# Shaping a helical minibinder against a hemerythrin-like domain

A phenylalanine stands on one helix of the target, a hemerythrin-like domain-containing protein from Acidobacteriota, and both interface helices of the starting 74-residue binder leaned against its ring. All structures and binding effects described here came from computer prediction, with none measured at the bench.

Target sequence: MELTWNSRYNTGIQIIDEQHQELFATVDKLRGSVQAGGDRDAIEGLLATLVHHSERHFATEESFMARYGYPDLPQHMAEHASMLTSLHELLGKFRESHHALALMVPTFMEGWLKHHISDGDFGFVTFLKSRDLA

Starting binder: SEERKKRRIKYLQRLLAEVMKELRKFFKRAKSKEEKREIKEVAIEVLKEFIKLARNIDPNVNFKFFYSQTDVFD

Computed backbone of the complex, before any changes:
Amino acid sequence: MELTWNSRYNTGIQIIDEQHQELFATVDKLRGSVQAGGDRDAIEGLLATLVHHSERHFATEESFMARYGYPDLPQHMAEHASMLTSLHELLGKFRESHHALALMVPTFMEGWLKHHISDGDFGFVTFLKSRDLA
Amino acid sequence: SEERKKRRIKYLQRLLAEVMKELRKFFKRAKSKEEKREIKEVAIEVLKEFIKLARNIDPNVNFKFFYSQTDVFD
Repeated sequence: MELTWNSRYNTGIQIIDEQHQELFATVDKLRGSVQAGGDRDAIEGLLATLVHHSERHFATEESFMARYGYPDLPQHMAEHASMLTSLHELLGKFRESHHALALMVPTFMEGWLKHHISDGDFGFVTFLKSRDLA
Repeated sequence: SEERKKRRIKYLQRLLAEVMKELRKFFKRAKSKEEKREIKEVAIEVLKEFIKLARNIDPNVNFKFFYSQTDVFD
């Protein structure tokens, strides 16, 4: 079992970092279940958990960005909304008949999370640092 | 900005390639023709989703790279 998350993704905001670790842990569980040919109900549960944790996490990020007046919040919210739409569509298709769609989700979500944190969330961290220095 | 659009398109291209690489591993391991067909169908659905995401970023993007990602399942 290989951990997807590592400390280089820490933003320094404890609740955000905890939620990132929670998301990566869910992705790791999903990857293991998919690779083992896991039970359909177990995979559905992990997909639903991933959607739920993503919704909660994005709301938390948006709340922090709004509190501190982050200028790129609208663009960040648009990225969150687009991802949630994709996740809901994936879950819906999996529930209806496209069970093999789960094969792609761990790699898709891992790649998205790594990019989103490095490009998006660290932009917010940089903004906070520049404001503190002014 | 146009530079941000280009970066986001390049990111989607890299992510698509990573996802397709993983699907190709499952395809090679598949035990039956039916299983291989199901994985090809997933690859097509993934391609459609990434095209939608890329189109939302830049309606004028060239999709040649995107379509090329399913050639290896043939």

That ring was the target's Phe108. Each variant made several swaps in the binder and was compared with the working design, the best one so far.

## Around the target's Phe108

The first variant was p.Glu18Pro + p.Phe50Leu. Glu18 had grazed the target's Thr107, and Phe50 had rested on Phe108. The pair was predicted to render the binder far less potent at binding, and no reliable pose emerged. Proline probably disrupted the first helix, while leucine gave up an aromatic partner for Phe108.

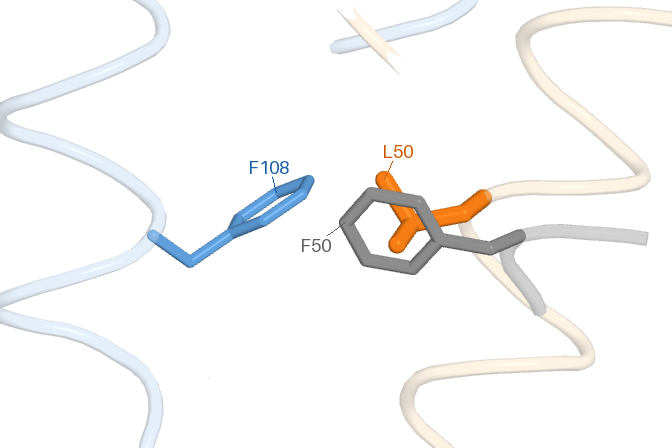
The p.Phe50Leu swap beside the target's Phe108, with the old side chain gray, the new one orange and target residues blue. Each close-up shows one of several predicted models, with close polar atoms joined by dashes; a bond that most other predictions lack is treated as absent in the text.

In p.Arg8His + p.Phe50Tyr, the arginine had no lasting contact, and Phe50 again lost its place on the target's Phe108. After these swaps, predicted affinity was much lower and the docking uncertain. A tyrosine hydroxyl may be costly in such greasy surroundings.

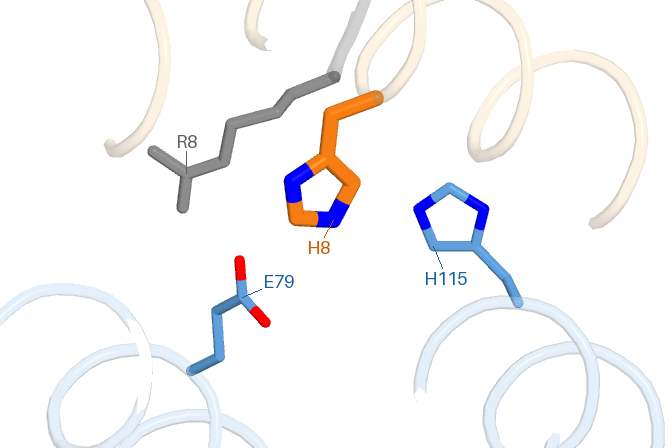
The p.Arg8His swap near the target's Glu79 and His115.

Next came p.Leu15Val + p.Glu49Asp. Leu15 had covered the target's Phe108 and Gly111, while Glu49 lay near the like-charged Glu89. This variant was modelled as a far weaker binder, with no settled placement. Glycine leaves a hollow in a helix surface, which valine may have been too short to fill.

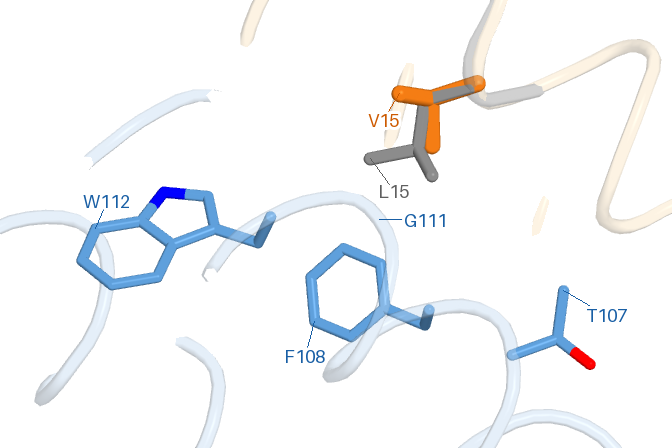
The p.Leu15Val swap, overlaid on the earlier design's pose, with the target's Thr107, Phe108, Gly111 and Trp112.

## The rim and the first helix

The variant p.Arg4Leu + p.Leu53Val changed two peripheral residues: Arg4 had brushed the target's Asp72 and Gln75, and Leu53 its Ser82. Applied to this binder, the swaps were predicted to be highly detrimental. No dependable pose remained, a loss that such light contacts did not explain.

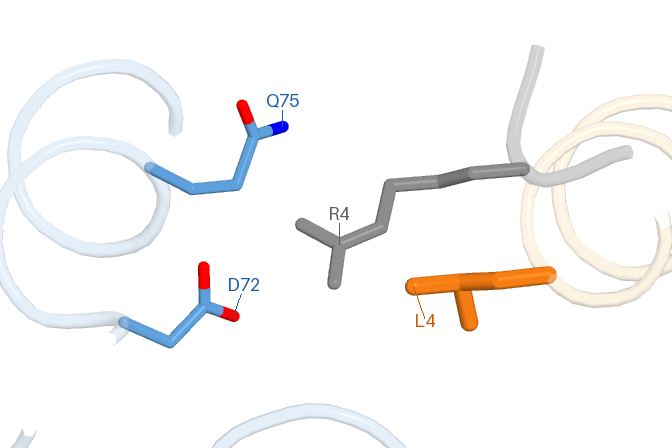
The p.Arg4Leu swap beside the target's Asp72 and Gln75.

Arg4 changed again in p.Arg4Lys + p.Tyr11Glu + p.Val46Leu. Tyr11 had lain against the target's His115, and Val46 against Met104. In silico, this looked like a major downgrade, without a trustworthy complex. Trading a ring for a carboxylate near the target's acidic Asp119 was one plausible cause.

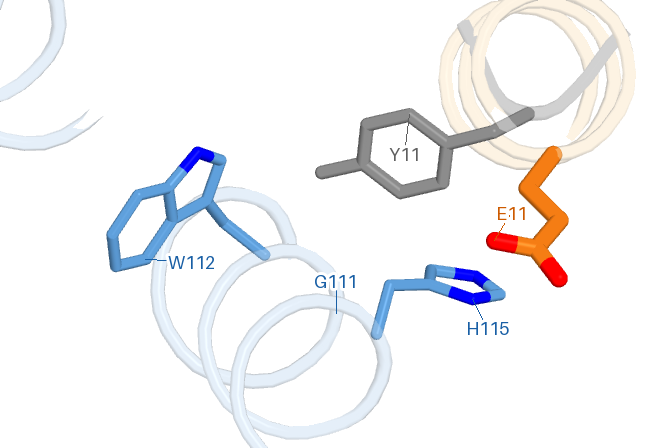
The p.Tyr11Glu swap with the target's Gly111, Trp112 and His115.

The pair p.Leu15Ala + p.Ile39Leu altered the residues lying on the target's Phe108 and Gly111 and on its Leu103, respectively. The model suggested it would make the binder much less potent and could not place it confidently. Shortening Leu15 again seemed the likelier culprit.

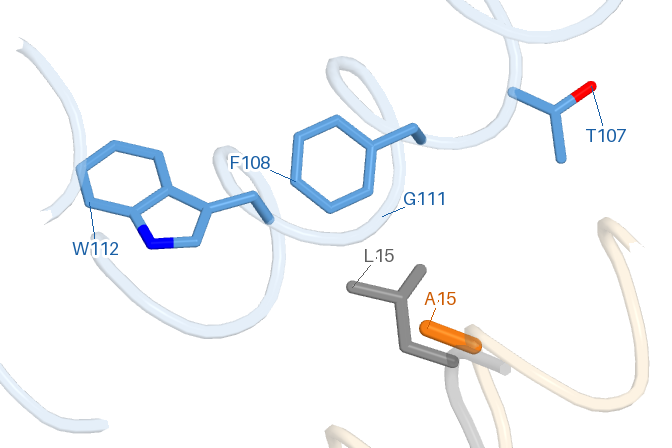
The p.Leu15Ala swap facing the target's Thr107, Phe108, Gly111 and Trp112.

## The second helix and its neighbours

In p.Val42Ala + p.Asn56Val, Val42 had sat on the target's Ala100 and Leu101, whereas Asn56 had no steady partner. Afterwards, computed affinity was much higher, and this became the working design. Ala42 kept both contacts and the binder's Glu45 reached the target's His98, although packing on Thr107 by Glu22 and on Val34 by Phe26 was lost. A smaller side chain may have let the helix settle closer. Val56 made no steady contact, but an indirect contribution remained possible.

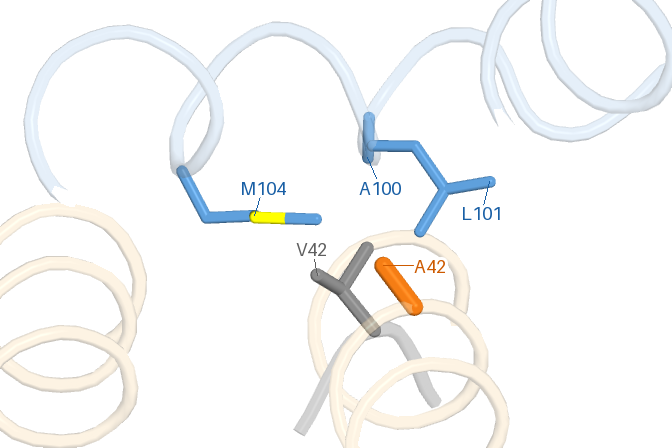
The p.Val42Ala swap against the target's Ala100, Leu101 and Met104.

Then came p.Leu23Ile + p.Glu49Ala. Leu23 had touched the target's Met104, and Glu49 now had a hydrogen bond to Ser86. Set against the working design, the variant was a weaker predicted binder. Ile23 still met Met104, but Ala49 only skimmed Ser86 and Phe108, and the binder's Leu15 slipped off Phe108. Lost packing may have outweighed both relief from Glu89 and a new salt bridge from Arg8 to the target's Asp119.

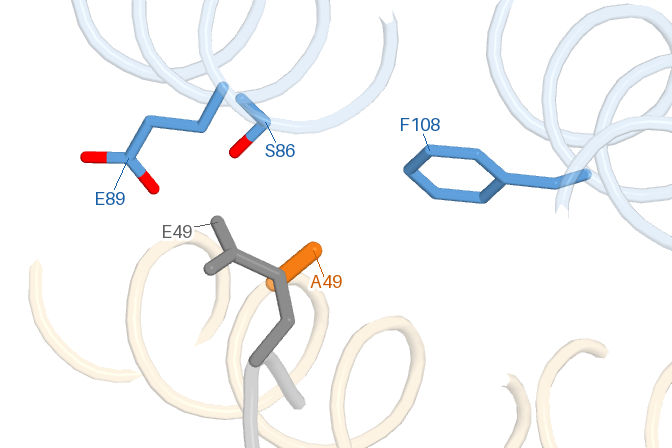
The p.Glu49Ala swap near the target's Ser86, Glu89 and Phe108.

The triple p.Leu15Gln + p.Ala42Trp + p.Glu49Ser replaced the residues meeting the target's Phe108 and Gly111, Ala100 and Leu101, and Ser86, respectively. It was predicted to be severely detrimental to binding, and no credible pose was found. Glutamine brought polarity to an oily patch, and tryptophan probably crowded a snug one.

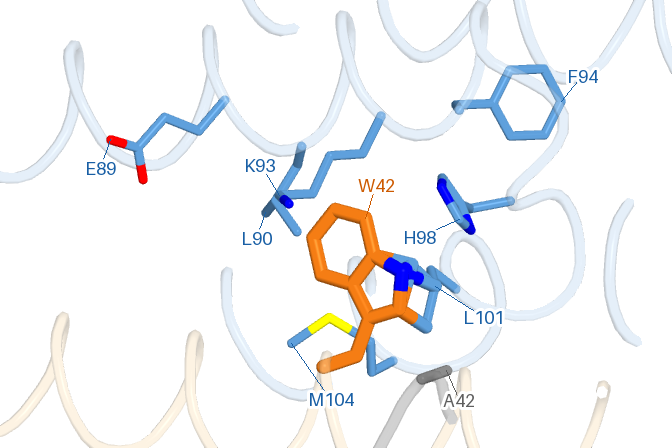
The p.Ala42Trp swap among target residues including Lys93, Phe94, His98, Leu101 and Met104.

## Along the target's Thr107 and Met104

In p.Leu15Gly + p.Glu18Asp + p.Leu53Ala, Leu15 had bridged the target's Phe108 and Gly111, Glu18 had grazed Thr107, and Leu53 had brushed Ser82 and Ser86. Checked computationally, it looked like a steep downgrade. Gly15 held no stable contact, while Asp18 and Ala53 touched only faintly. Glycine likely both emptied the hollow and loosened the helix.

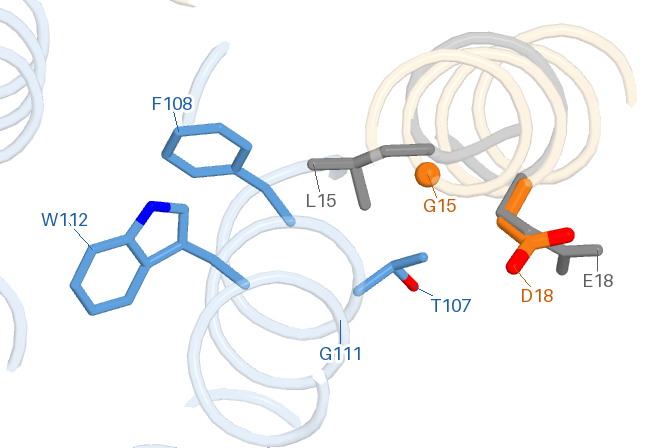
The p.Leu15Gly and p.Glu18Asp swaps opposite the target's Thr107, Phe108, Gly111 and Trp112.

The next variant was p.Arg4Tyr + p.Glu22Val + p.Phe26Tyr. Arg4 had just reached the target's Gln75, Glu22 had hydrogen-bonded to Gln35, and Phe26 had rested on Leu103. The swaps were predicted to render the binder more potent, and all were carried forward. Tyr4 lay on Gln75 and hydrogen-bonded to Glu79, Val22 packed against Thr107, and Tyr26 stayed on Leu103. Either new packing contact could have helped.

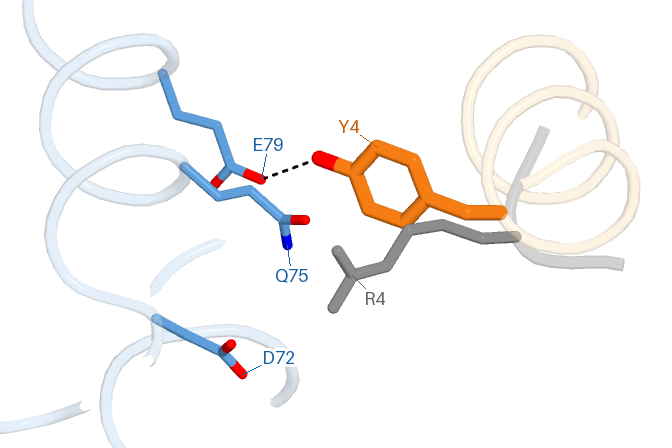
The p.Arg4Tyr swap with the target's Asp72, Gln75 and Glu79.

Before p.Leu23Pro + p.Ala42Leu, Leu23 had spanned the target's Leu103 and Met104, with Ala42 on Ala100 and Leu101. After it, modelled affinity was far lower. Pro23 kept only Met104, Leu42 added His98, and the binder's distant Tyr4 lost Gln75 and Glu79. A kinked helix or a wedge at position 42 could have tilted the binder.

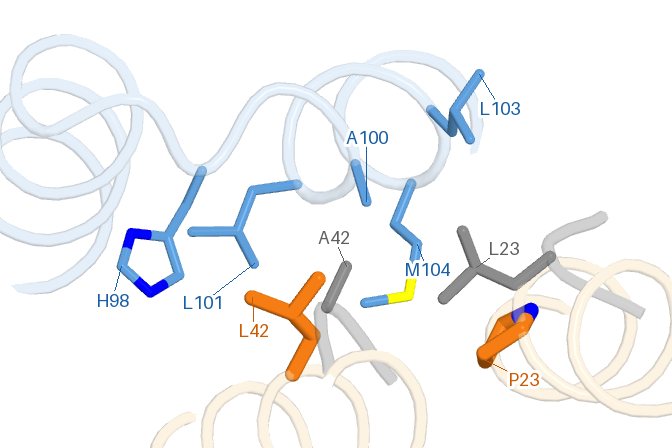
The p.Ala42Leu and p.Leu23Pro swaps with the target's His98, Ala100, Leu101, Leu103 and Met104.

In p.Val19Ser + p.Glu38Tyr, Val19 had nestled among the target's Met104, Thr107 and Phe108, and Glu38 had skimmed Ala100. This variant was computed to be a weaker binder. Ser19 retained only Met104, and Tyr38 gained nothing, which pointed to lost hydrophobic packing at the centre.

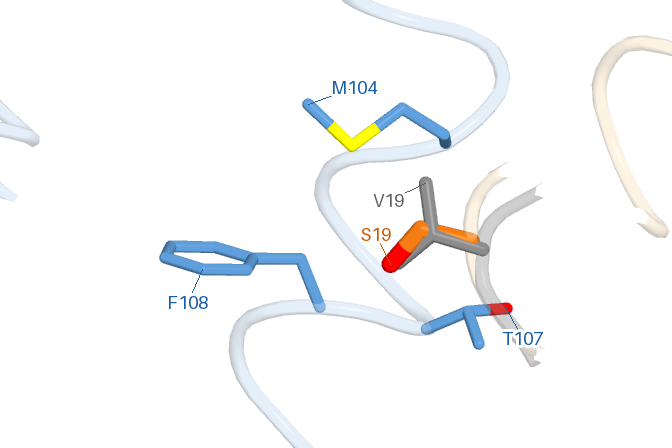
The p.Val19Ser swap beside the target's Met104, Thr107 and Phe108.

## Between the target's His115 and Leu101

The pair p.Tyr11Ser + p.Phe50Met removed rings that had lain on the target's Trp112 and His115 and on its Phe108, respectively. It was predicted to be detrimental to binding. Ser11 hydrogen-bonded to His115 but missed Trp112, while Met50 stayed on Phe108. The hydrogen bond apparently could not repay the lost aromatic surface.

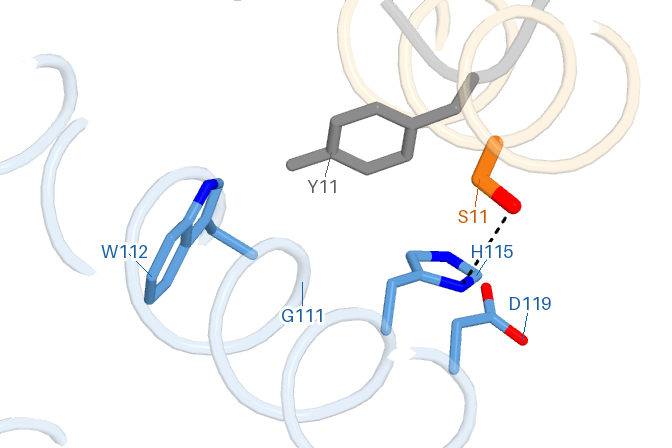
The p.Tyr11Ser swap with the target's Gly111, Trp112, His115 and Asp119.

With p.Leu23Ala + p.Glu49Ile, the binder gave up a leucine on the target's Leu103 and Met104 and a glutamate bonded to Ser86. In silico it looked like a wash, and the working design stayed. Ala23 kept only Met104, but Ile49 packed on Ser86, Leu90 and Phe108 and removed the charge beside Glu89. Gains and losses may have cancelled.

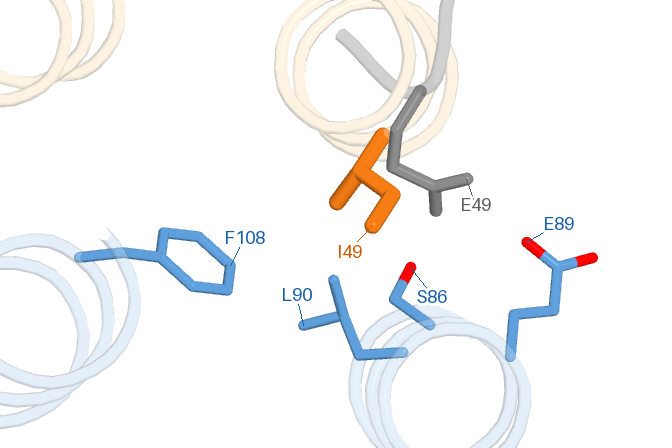
The p.Glu49Ile swap among the target's Ser86, Glu89, Leu90 and Phe108.

The variant p.Leu23Phe + p.Ala42Ile enlarged the residues on the target's Leu103 and Met104 and on its Ala100 and Leu101. It was expected to leave the binder far less potent. Ile42 added His98, but Phe23 and the binder's Ile39 both lost Leu103, and Val19 lost Thr107. Extra bulk probably propped the surfaces apart.

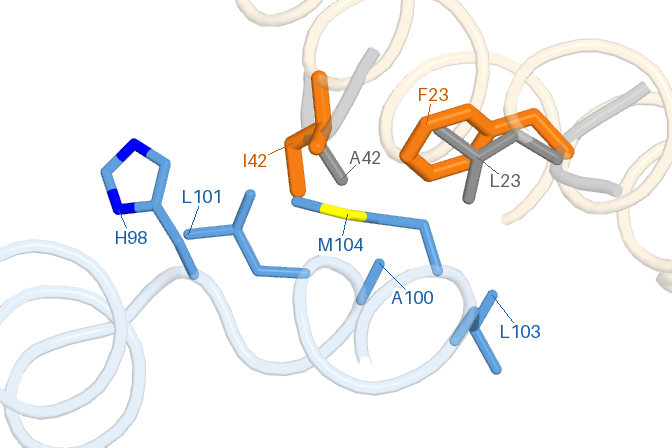
The p.Ala42Ile and p.Leu23Phe swaps with the target's His98, Ala100, Leu101, Leu103 and Met104.

In p.Arg8Lys + p.Tyr11Phe, Arg8 had leaned on the target's Glu79, and Tyr11 on Trp112 and His115. After these swaps, predicted affinity was higher, and both were kept. Lys8 formed salt bridges with Glu79 and Asp119 and a hydrogen bond to His115, while Phe11 extended its packing to Gly111. Better charge pairing, a closer-lying ring or both could explain the gain.

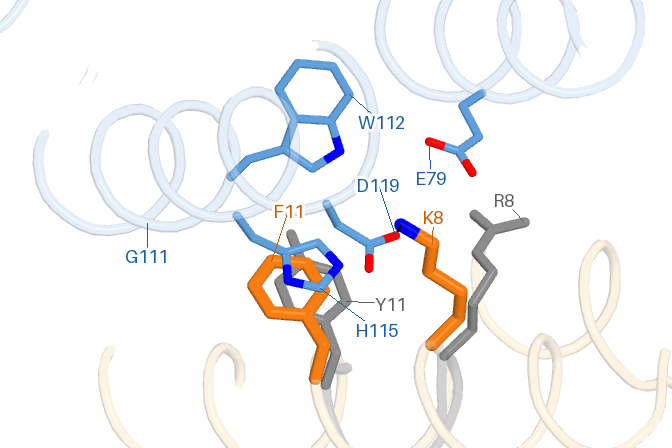
The p.Tyr11Phe and p.Arg8Lys swaps with the target's Glu79, Gly111, Trp112, His115 and Asp119.

## What the target favored

The best design combined p.Arg4Tyr + p.Arg8Lys + p.Tyr11Phe + p.Glu22Val + p.Phe26Tyr + p.Val42Ala + p.Asn56Val. It was predicted to bind far better than the start, with a confidently modelled interface.

Final binder: SEEYKKRKIKFLQRLLAEVMKVLRKYFKRAKSKEEKREIKEAAIEVLKEFIKLARVIDPNVNFKFFYSQTDVFD

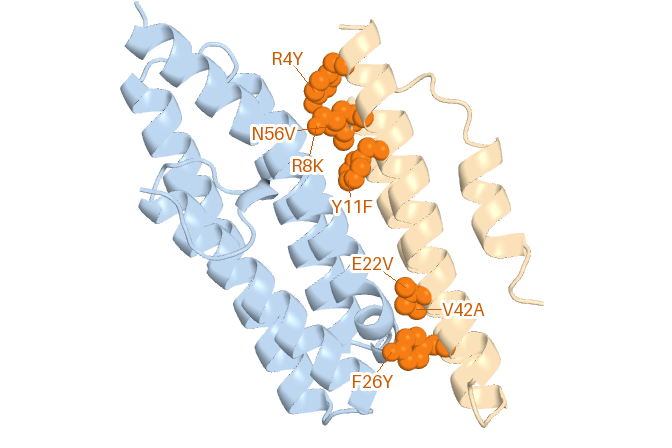
The final complex, target pale blue and binder pale orange, with side chains that differ from the start as orange spheres.

Since swaps always came in groups, preferences at single positions remained inferences. The predictions favored a hydrophobic core of binder Leu15, Val19 and Phe50 around the target's Phe108, with Leu23 and Val46 on Met104. They favored an aromatic ring at binder position 11 against Trp112 and His115, and small alanine at 42 against Ala100 and Leu101.

At the edges, they favored binder Lys8 between the target's Glu79 and Asp119, Tyr4 on Gln75 and Glu79, and Val22 on Thr107. Binder position 49 accommodated hydrogen-bonding glutamate or, alongside Ala23, well-packed isoleucine. The predictions disfavored proline within the first helix, smaller or polar residues at 11, 15 and 19, replacement of Phe50, and added bulk at 42.